The target was a CTLH domain-containing protein from Spermatophyta.

Target sequence: MDPRQLEHIVVKDNDIQSIVMSYLLHNCFDETADSLASTTGINQPVIDRDNLERRKQIMHCILEKKALKAVELTEQLGQELLEKNKDLHFDLLCLHFVELICDGKSKEALEFAKTSLAPFGMVQKYVGKLEDAIALLAYEDPEKSPMFYLLSSEYRQQVADNLNRTLLEHASQPSYTPMERLLQQVTVARQYLTEENGKDAFPPFSLKDYVKG

Starting nanobody, numbered sequentially along the chain: QVQLVESGGGLVQAGGSLRLSCAASGFPSDFTIEAWFRRAPGKEREFVAAIFWGSGKAYYTDSVKGRFTISRDHAKNTVSLQMNSLRPEDTAVYYCARISFGPGIERLDDIDYWGQGTRVTVSA

Predicted complex (target, then binder):
Amino acid sequence: MDPRQLEHIVVKDNDIQSIVMSYLLHNCFDETADSLASTTGINQPVIDRDNLERRKQIMHCILEKKALKAVELTEQLGQELLEKNKDLHFDLLCLHFVELICDGKSKEALEFAKTSLAPFGMVQKYVGKLEDAIALLAYEDPEKSPMFYLLSSEYRQQVADNLNRTLLEHASQPSYTPMERLLQQVTVARQYLTEENGKDAFPPFSLKDYVKG
Amino acid sequence: QVQLVESGGGLVQAGGSLRLSCAASGFPSDFTIEAWFRRAPGKEREFVAAIFWGSGKAYYTDSVKGRFTISRDHAKNTVSLQMNSLRPEDTAVYYCARISFGPGIERLDDIDYWGQGTRVTVSA
């Protein structure tokens, strides 16, 4: 496809509204999704509302620093879900460990590490992050430690996003939004055309250049 | 039973060096973290440096980075803190601590041990 032919494509309002609707439902913004459907008249896809409500509750728990509650709710949806997703399980347990440390519950944090985190140390890929997490016990002010990233909202949000995708996959629903899939396809297409037509054929694509905020 | 014994403190002029040692009875596991803390007069205890016994991965508080080096000696079962370019604000009682646990293979130990401390005084 010649990229110059894309200059004449008109994006209709209905297409934009559908992309926005998919984003809202993917991220459990069900009230906003309902409002958009009501005001625009677009059709909402048929969704499992009980699943959406449970995902919403789980995501809320992570963001409110209740990671262990999020684990419990996730296991209620499927006992094998976290067993099959060990990276995610480890990250959730690390969030709980950090929550205990930040609440000044160092003895509880140590006991939790001994029972729930230490088994991950048998797998090399987890050793580095496990050591960083445990080292927080040595710092009186964990926010001033080199392991500050474990306390960051960015890390917490990343874990929440990964859990949401895992829950969607478990429910046999798309784990990426149509917008995310479209951007992936555009990125691949631009890379292919750059290789065919040279590096200066297109500027680098970034969603941040088109979505402000 | 684990005992931690600090040594190597003393009086030194600013810009000088000291080496602290922490000798422990008991064999540390690969997932033992050994740490140095300090308490200056009228202040709360603060973290200085830590090292994992098995991996040797080391951690430092910002105020000592580049000046202090923590190391371990497997043969002597000791952890040392080399303190270079000492400043008057480094004046404190320095304590060695150990937290020990082992994933999967060995029994997890609930060890929260502190030594008696060794005094370091840095004169202006």
């Amino acid at each position: 496809m010649d990229p110059r032919q894309l200059e004449h494509i008109v994006v209709k309002d209905n297409d934009i509204q559908s992309i926005v609707m998919s984003y809202l439902l993917h991220n459990c913004f069900d009230e906003t999704a309902d409002s958009l459907a009501s005001t625009t008249g677009i059709n909402q896809p048929v969704i499992d509302r009980d699943n959406l409500e449970r995902r919403k509750q789980i995501m809320h728990c992570i963001l409110e620093k209740k990671a262990l509650k999020a684990v419990e709710l996730t296991e209620q949806l499927g006992q094998e879900l976290l067993e099959k997703n060990k990276d995610l399980h480890f990250d959730l347990l690390c969030l709980h460990f950090v929550e205990l440390i930040c609440d000044g519950k160092s003895k509880e944090a140590l006991e939790f590490a001994k029972t729930s985190l230490a088994p991950f140390g048998m797998v090399q890929k987890y050793v580095g992050k496990l050591e960083d997490a445990i080292a927080l016990l040595a710092y009186e002010d964990p926010e001033k430690s080199p392991m500050f990233y474990l306390l960051s909202s960015e890390y917490r949000q990343q874990v929440a996003d990964n859990l949401n995708r895992t829950l969607l996959e478990h429910a046999s629903q798309p784990s990426y939004t149509p917008m995310e899939r479209l951007l992936q396809q555009v990125t691949v297409a631009r890379q292919y055309l750059t290789e065919e037509n040279g590096k200066d054929a297109f500027p680098p694509f970034s969603l941040k250049d088109y979505v402000k905020g | 039973q684990v005992q931690l014994v600090e040594s190597g403190g003393g009086l030194v002029q600013a810009g000088g060096s000291l080496r602290l040692s922490c000798a422990a009875s008991g064999f540390p596991s690969d997932f033992t973290i050994e740490a140095w803390f300090r308490r200056a007069p009228g202040k709360e205890r603060e973290f200085v440096a830590a090292i994992f016994w098995g991996s040797g991965k080391a951690y430092y508080t910002d105020s000592v980075k580049g000046r202090f080096t923590i190391s371990r000696d497997h043969a002597k079962n000791t952890v040392s803190l080399q303190m270079n370019s000492l400043r008057p604000e480094d004046t404190a009682v320095y304590y060695c601590a150990r937290i020990s646990f082992g994933p999967g293979i060995e029994r997890l130990d609930d060890i929260d041990y502190w030594g008696q401390g060794t005094r370091v005084t840095v004169s202006a």

Nothing was measured experimentally; all structures and binding effects are computational predictions.

## Design 1: Y59R/I99V

Following Y59R/I99V, the binder was predicted to bind less tightly than the starting nanobody, which remained the incumbent. Binder Tyr59 had hydrogen-bonded to target Asp132 and lain against Ala135 and Met147, while binder Ile99 had met target Leu110 and Leu137. No reliable pose emerged, but losing the ring or shortening the isoleucine may have cost nonpolar contact.

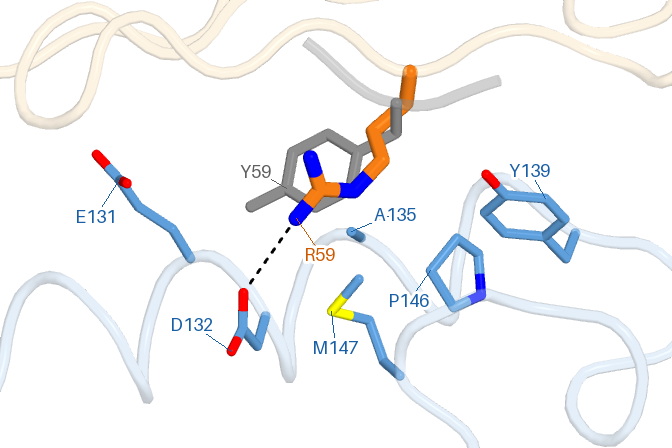
Y59R near target Asp132, Ala135 and Met147, with the old side chain gray, the new one orange and target residues blue. In every panel, a dashed line is a polar contact in that particular model; the discussion ignores those that don't recur across predictions.

## Design 2: F52M/S55T/I105F

Judged against the incumbent, the F52M/S55T/I105F variant had a looser predicted hold. In the binder, Phe52 had rested on target Glu131 and Ile134, Ser55 had hydrogen-bonded to that glutamate, and Ile105 had lacked a steady partner. The new arrangement was uncertain, though flexible methionine may have been a poor substitute for a flat ring.

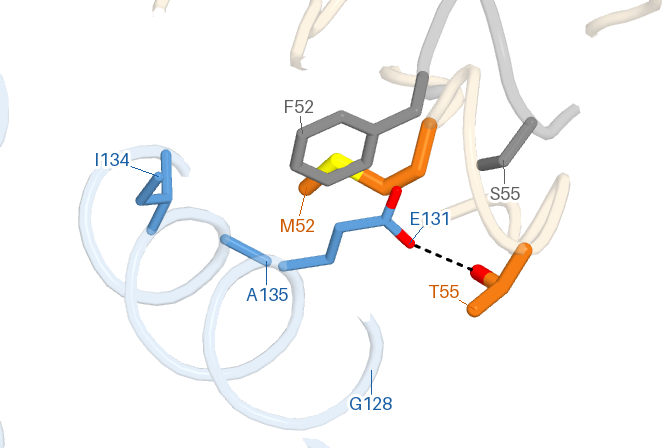
F52M and S55T beside target Glu131 and Ile134.

## Design 3: S55T/K57R/D110R

Given S55T/K57R/D110R, binding was expected to diminish. The mutations altered binder Ser55, bonded to target Glu131, binder Lys57, salt-bridged to target Asp132, and binder Asp110, which grazed target Leu110. Arginine keeps lysine's charge but changes its geometry, a possible explanation that the unsettled pose could not confirm.

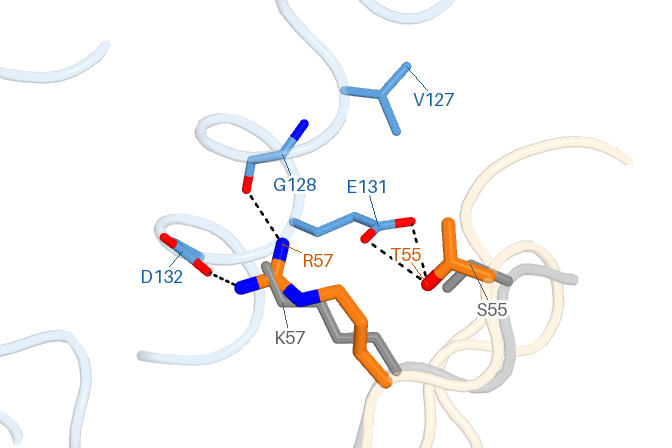
K57R and S55T beside target Glu131 and Asp132.

## Design 4: G104R/L108Q

Computed binding after G104R/L108Q was worse than the incumbent's. Binder Gly104 had made no lasting contact, and binder Leu108 had only brushed target Lys114. The variant could not be placed reliably, and these sparse contacts did not explain the loss.

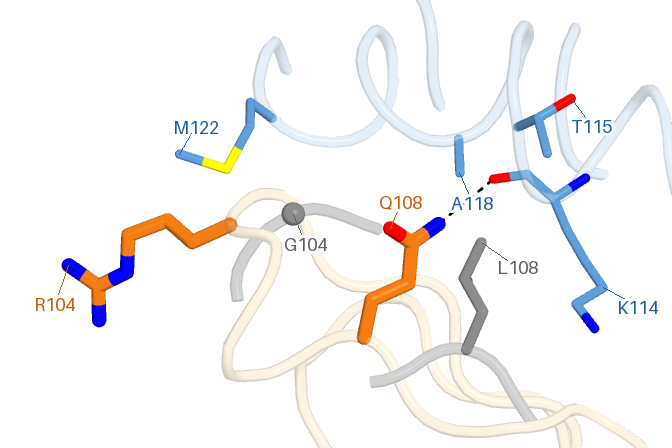
L108Q and G104R with target Lys114, Ala118 and Met122.

## Design 5: G54R/G104D/D110P

Following G54R/G104D/D110P, the binder was predicted to bind about as tightly as the incumbent, which was retained. Binder Pro110 packed against target Leu110 more fully than aspartate had, binder Arg54 just reached target Gly121, and binder Asp104 stayed free.

The pose shifted, adding packing from binder Phe52 and Phe101 to target Ala135 and Leu137, respectively. Perhaps offsetting this, target Glu140 lost its backbone hydrogen bond with binder Phe47 and came near the like charge of binder Glu44.

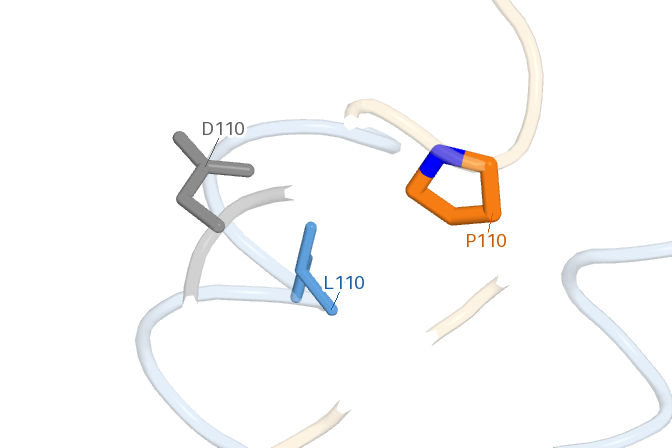
D110P at target Leu110, with the old binder laid onto the new pose.

## Design 6: F101M/P103A/L108I

The modelled hold of F101M/P103A/L108I was neither firmer nor looser, so the incumbent stayed. Binder Met101 preserved phenylalanine's contacts with target Lys114 and Ile134 and added Ala113, suggesting that a ring was dispensable here. Binder Ile108 settled against target Leu110 and Lys114, while P103A removed a glancing contact with target Met122.

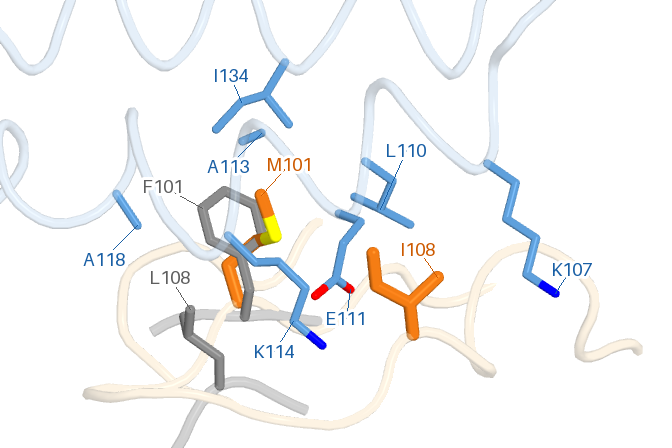
F101M and L108I among target Leu110, Ala113, Lys114 and Ile134.

## Design 7: S55H/Y59H/I99G

With S55H/Y59H/I99G, diminished binding was expected. The histidines replaced the binder's hydrogen-bond partners for target Glu131 and Asp132, and glycine removed the side chain lying on target Leu110 and Leu137. Any of these could have mattered, and no dependable structure distinguished them.

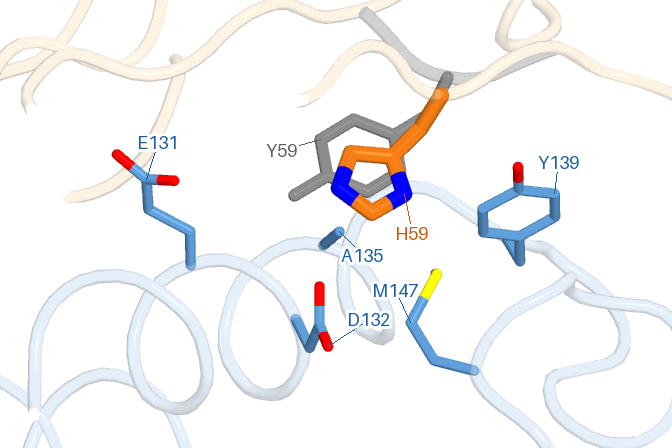
Y59H near target Asp132, Ala135 and Met147.

## Design 8: F52I/I99V/L108K

Predicted binding after F52I/I99V/L108K fell below the incumbent's. The binder lost its ring against target Glu131 and Ile134, had a shorter side chain facing Leu110 and Leu137, and gained a positive charge where it had skimmed target Lys114. Poorer packing and repulsion were both plausible, although the pose remained unresolved.

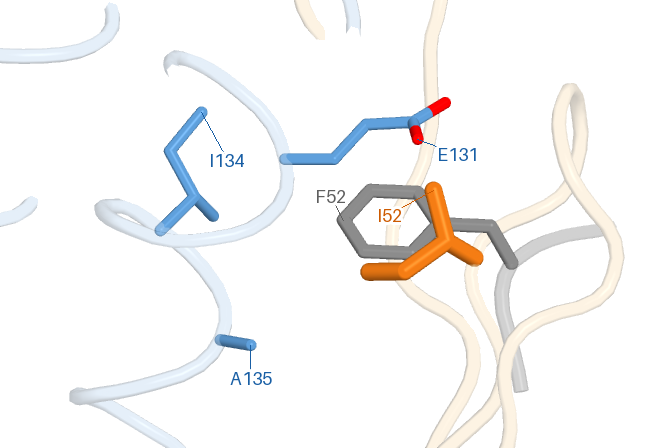
F52I beside target Glu131, Ile134 and Ala135.

## Design 9: I33T/L108I/D110G

Following I33T/L108I/D110G, the binder was predicted to bind less tightly, with no clear pose. Binder Ile33 had packed against target Ala135, whereas the other two residues had been peripheral. Since L108I had been tolerated in design 6, suspicion fell on the smaller, polar threonine or on loop flexibility introduced by glycine.

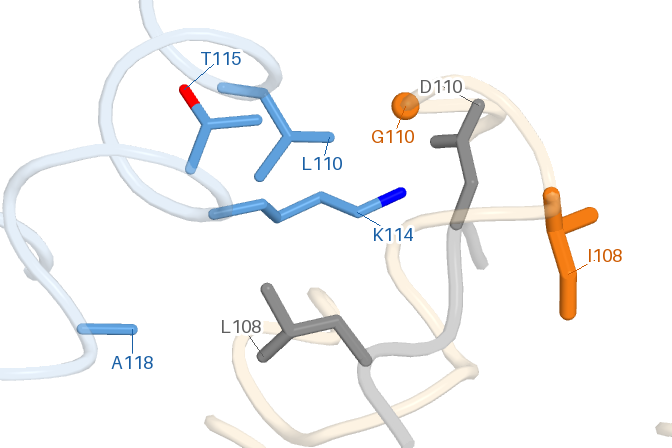
D110G and L108I near target Leu110 and Lys114, with the variant laid onto the earlier pose.

## Design 10: S55Y/K57I/D109Y

Against the incumbent, S55Y/K57I/D109Y had a looser computed hold. Isoleucine could not preserve the salt bridge from binder Lys57 to target Asp132, and tyrosine may have been too bulky for serine's place beside target Glu131. Binder Asp109 had scarcely reached target Lys114, and the doubtful pose left its replacement's role unknown.

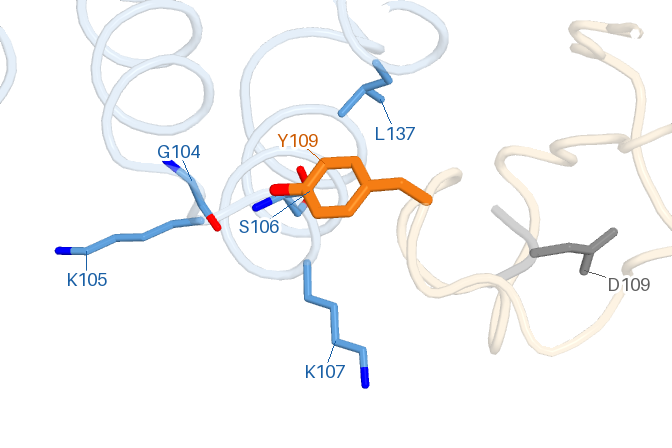
D109Y near target Ser106, Lys107 and Leu137, with the variant laid onto the earlier pose.

## Design 11: F52N/D110Q

Given F52N/D110Q, weaker binding was expected. Binder Asp110 had made only marginal contact with target Leu110, so removing the binder's ring from target Glu131 and Ile134 seemed the likelier cause. No trustworthy pose was available, but this reading agreed with designs 2 and 8.

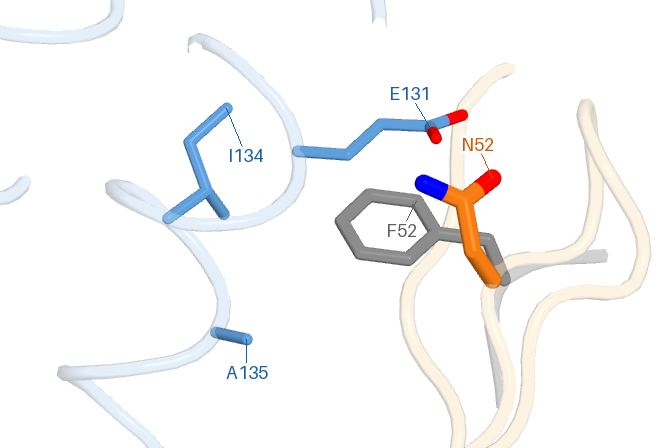
F52N near target Glu131 and Ile134, with the variant laid onto the earlier pose.

## Design 12: F31H/A50T/F101L

Modelled binding after F31H/A50T/F101L was worse than the incumbent's. Binder Phe31 had rested on target Gly121 and Leu130, and binder Phe101 on target Lys114 and Ile134, while binder Ala50 had no stable contact. With the new geometry uncertain, lost packing could not be separated from effects within the nanobody.

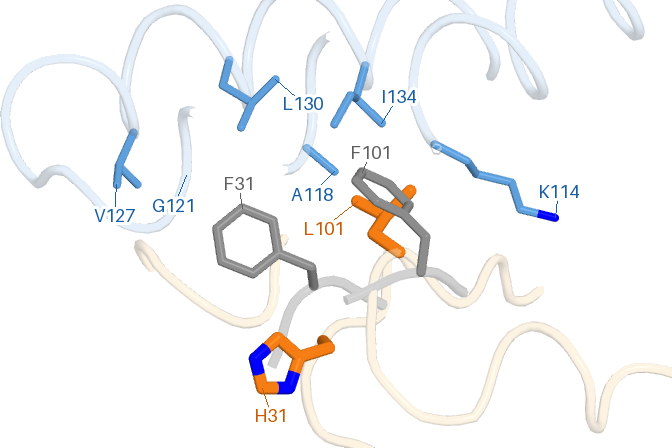
F101L and F31H near target Lys114, Gly121, Leu130 and Ile134, with the variant laid onto the earlier pose.

## Design 13: I33M/D109Y

Following I33M/D109Y, the binder was predicted to bind far more tightly and became the incumbent. Binder Met33 kept isoleucine's contact with target Ala135 and also reached Ile134, and binder Tyr59 gained a hydrogen bond to the backbone of target Asp132. Binder Tyr109 found no steady partner. Methionine's longer reach across the nonpolar helix face was thus a plausible explanation, although neither mutation was tested alone.

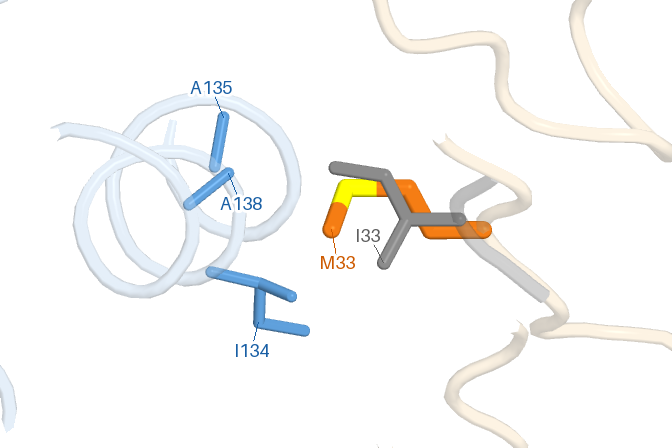
I33M beside target Ile134, Ala135 and Ala138.

## Design 14: F52Y/S55D/F101L

Judged against the new incumbent, F52Y/S55D/F101L had much the same predicted hold and was not kept. Binder Tyr52 hydrogen-bonded to the backbone of target Glu131 but lost contact with Ile134, while binder Asp55 replaced a hydrogen bond with a like charge near that glutamate. Binder Leu101 kept target Ala118 and Ile134, exchanging Leu110 and Lys114 for Ala113. These gains and losses, with others nearby, may have cancelled.

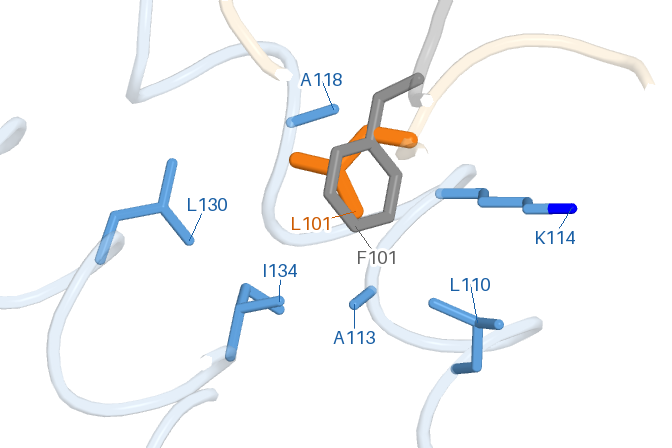
F101L among target Ala113, Ala118 and Ile134.

## Design 15: F101V/E106S/I111A

Given F101V/E106S/I111A, improved binding was expected, and these mutations joined I33M/D109Y in the incumbent. Binder Val101 gave up target Leu110 but retained Lys114, Ala118 and Ile134. Binder Ser106 newly brushed target Leu110 and Lys114, while binder position 111 still lacked steady contact.

Elsewhere, binder Leu108 gained packing against target Leu137, and binder Tyr109 against target Ser106 and Lys107, although binder Phe31 left target Gly121. Together, the smaller side chains may have let the CDR3 loop settle closer.

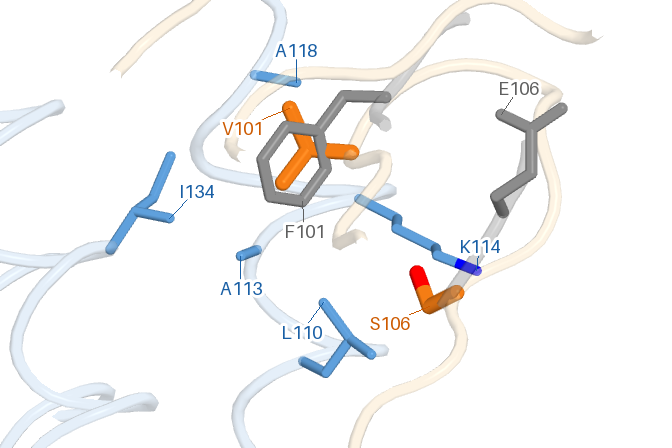
F101V and E106S near target Leu110, Lys114, Ala118 and Ile134.

## Design 16: F31L/F52W

Predicted binding after F31L/F52W was on par with that of the incumbent, which stood. Binder Leu31 lightly touched target Ala118, Gly121 and Leu130, where phenylalanine had become disengaged. Binder Trp52 preserved packing on target Glu131 and Ile134 and bonded to the glutamate's backbone, perhaps balancing the lost bond between binder Tyr59 and the backbone of target Asp132.

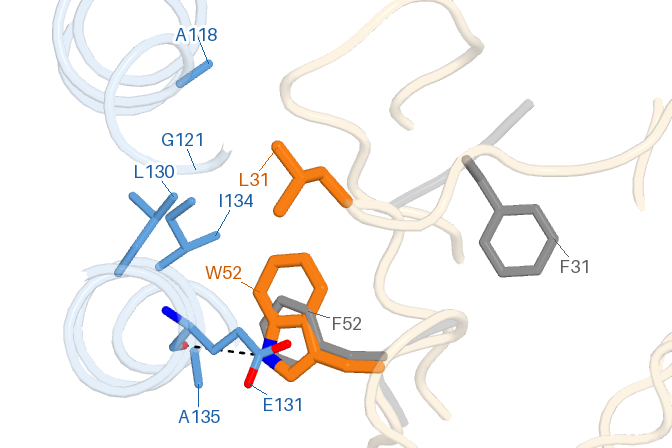
F52W and F31L near target Gly121, Leu130, Glu131 and Ile134.

## The resulting interface

Design 15 was the best overall, carrying I33M/F101V/E106S/D109Y/I111A, and was predicted to bind far better than the starting nanobody in a confidently modelled complex.

Final sequence: QVQLVESGGGLVQAGGSLRLSCAASGFPSDFTMEAWFRRAPGKEREFVAAIFWGSGKAYYTDSVKGRFTISRDHAKNTVSLQMNSLRPEDTAVYYCARISVGPGISRLYDADYWGQGTRVTVSA

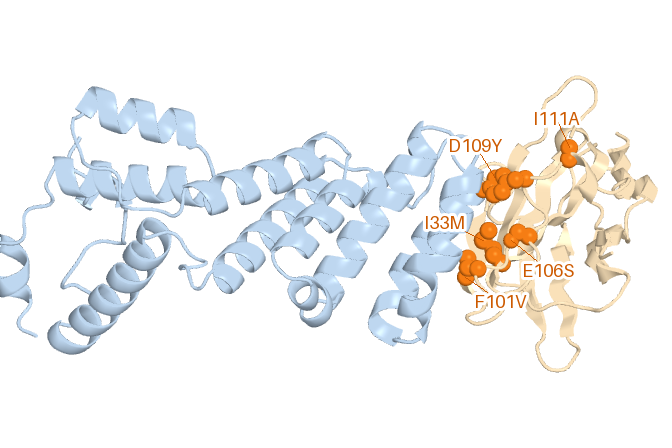
The whole final complex, with the target pale blue, the binder pale orange and side chains that differ from the start as orange spheres.

The predictions favored nonpolar coverage of the target's helices. Binder Met33 lay on target Ala135, binder Ile99 on target Leu110 and Leu137, and binder Val101 on target Lys114, Ala118 and Ile134, where a modest aliphatic side chain sufficed. Binder Leu108 and Tyr109 converged on target Leu137, the tyrosine also bonding to its backbone. The binder's framework residues Phe37, Phe47 and Tyr60, never varied, engaged target Ala138 through Glu140.

Beside this patch, the predictions favored an aromatic ring at binder position 52 and complementary partners for the target's acids: binder Ser55 for Glu131, and binder Lys57 and Tyr59 for Asp132. The serine appeared negotiable, since aspartate was tolerated in one combination.

They disfavored designs that removed the binder's ring at 52, replaced Lys57 or Tyr59, shortened Ile99 or put threonine at 33. Because every design combined mutations, these preferences remained inferences about the individual positions.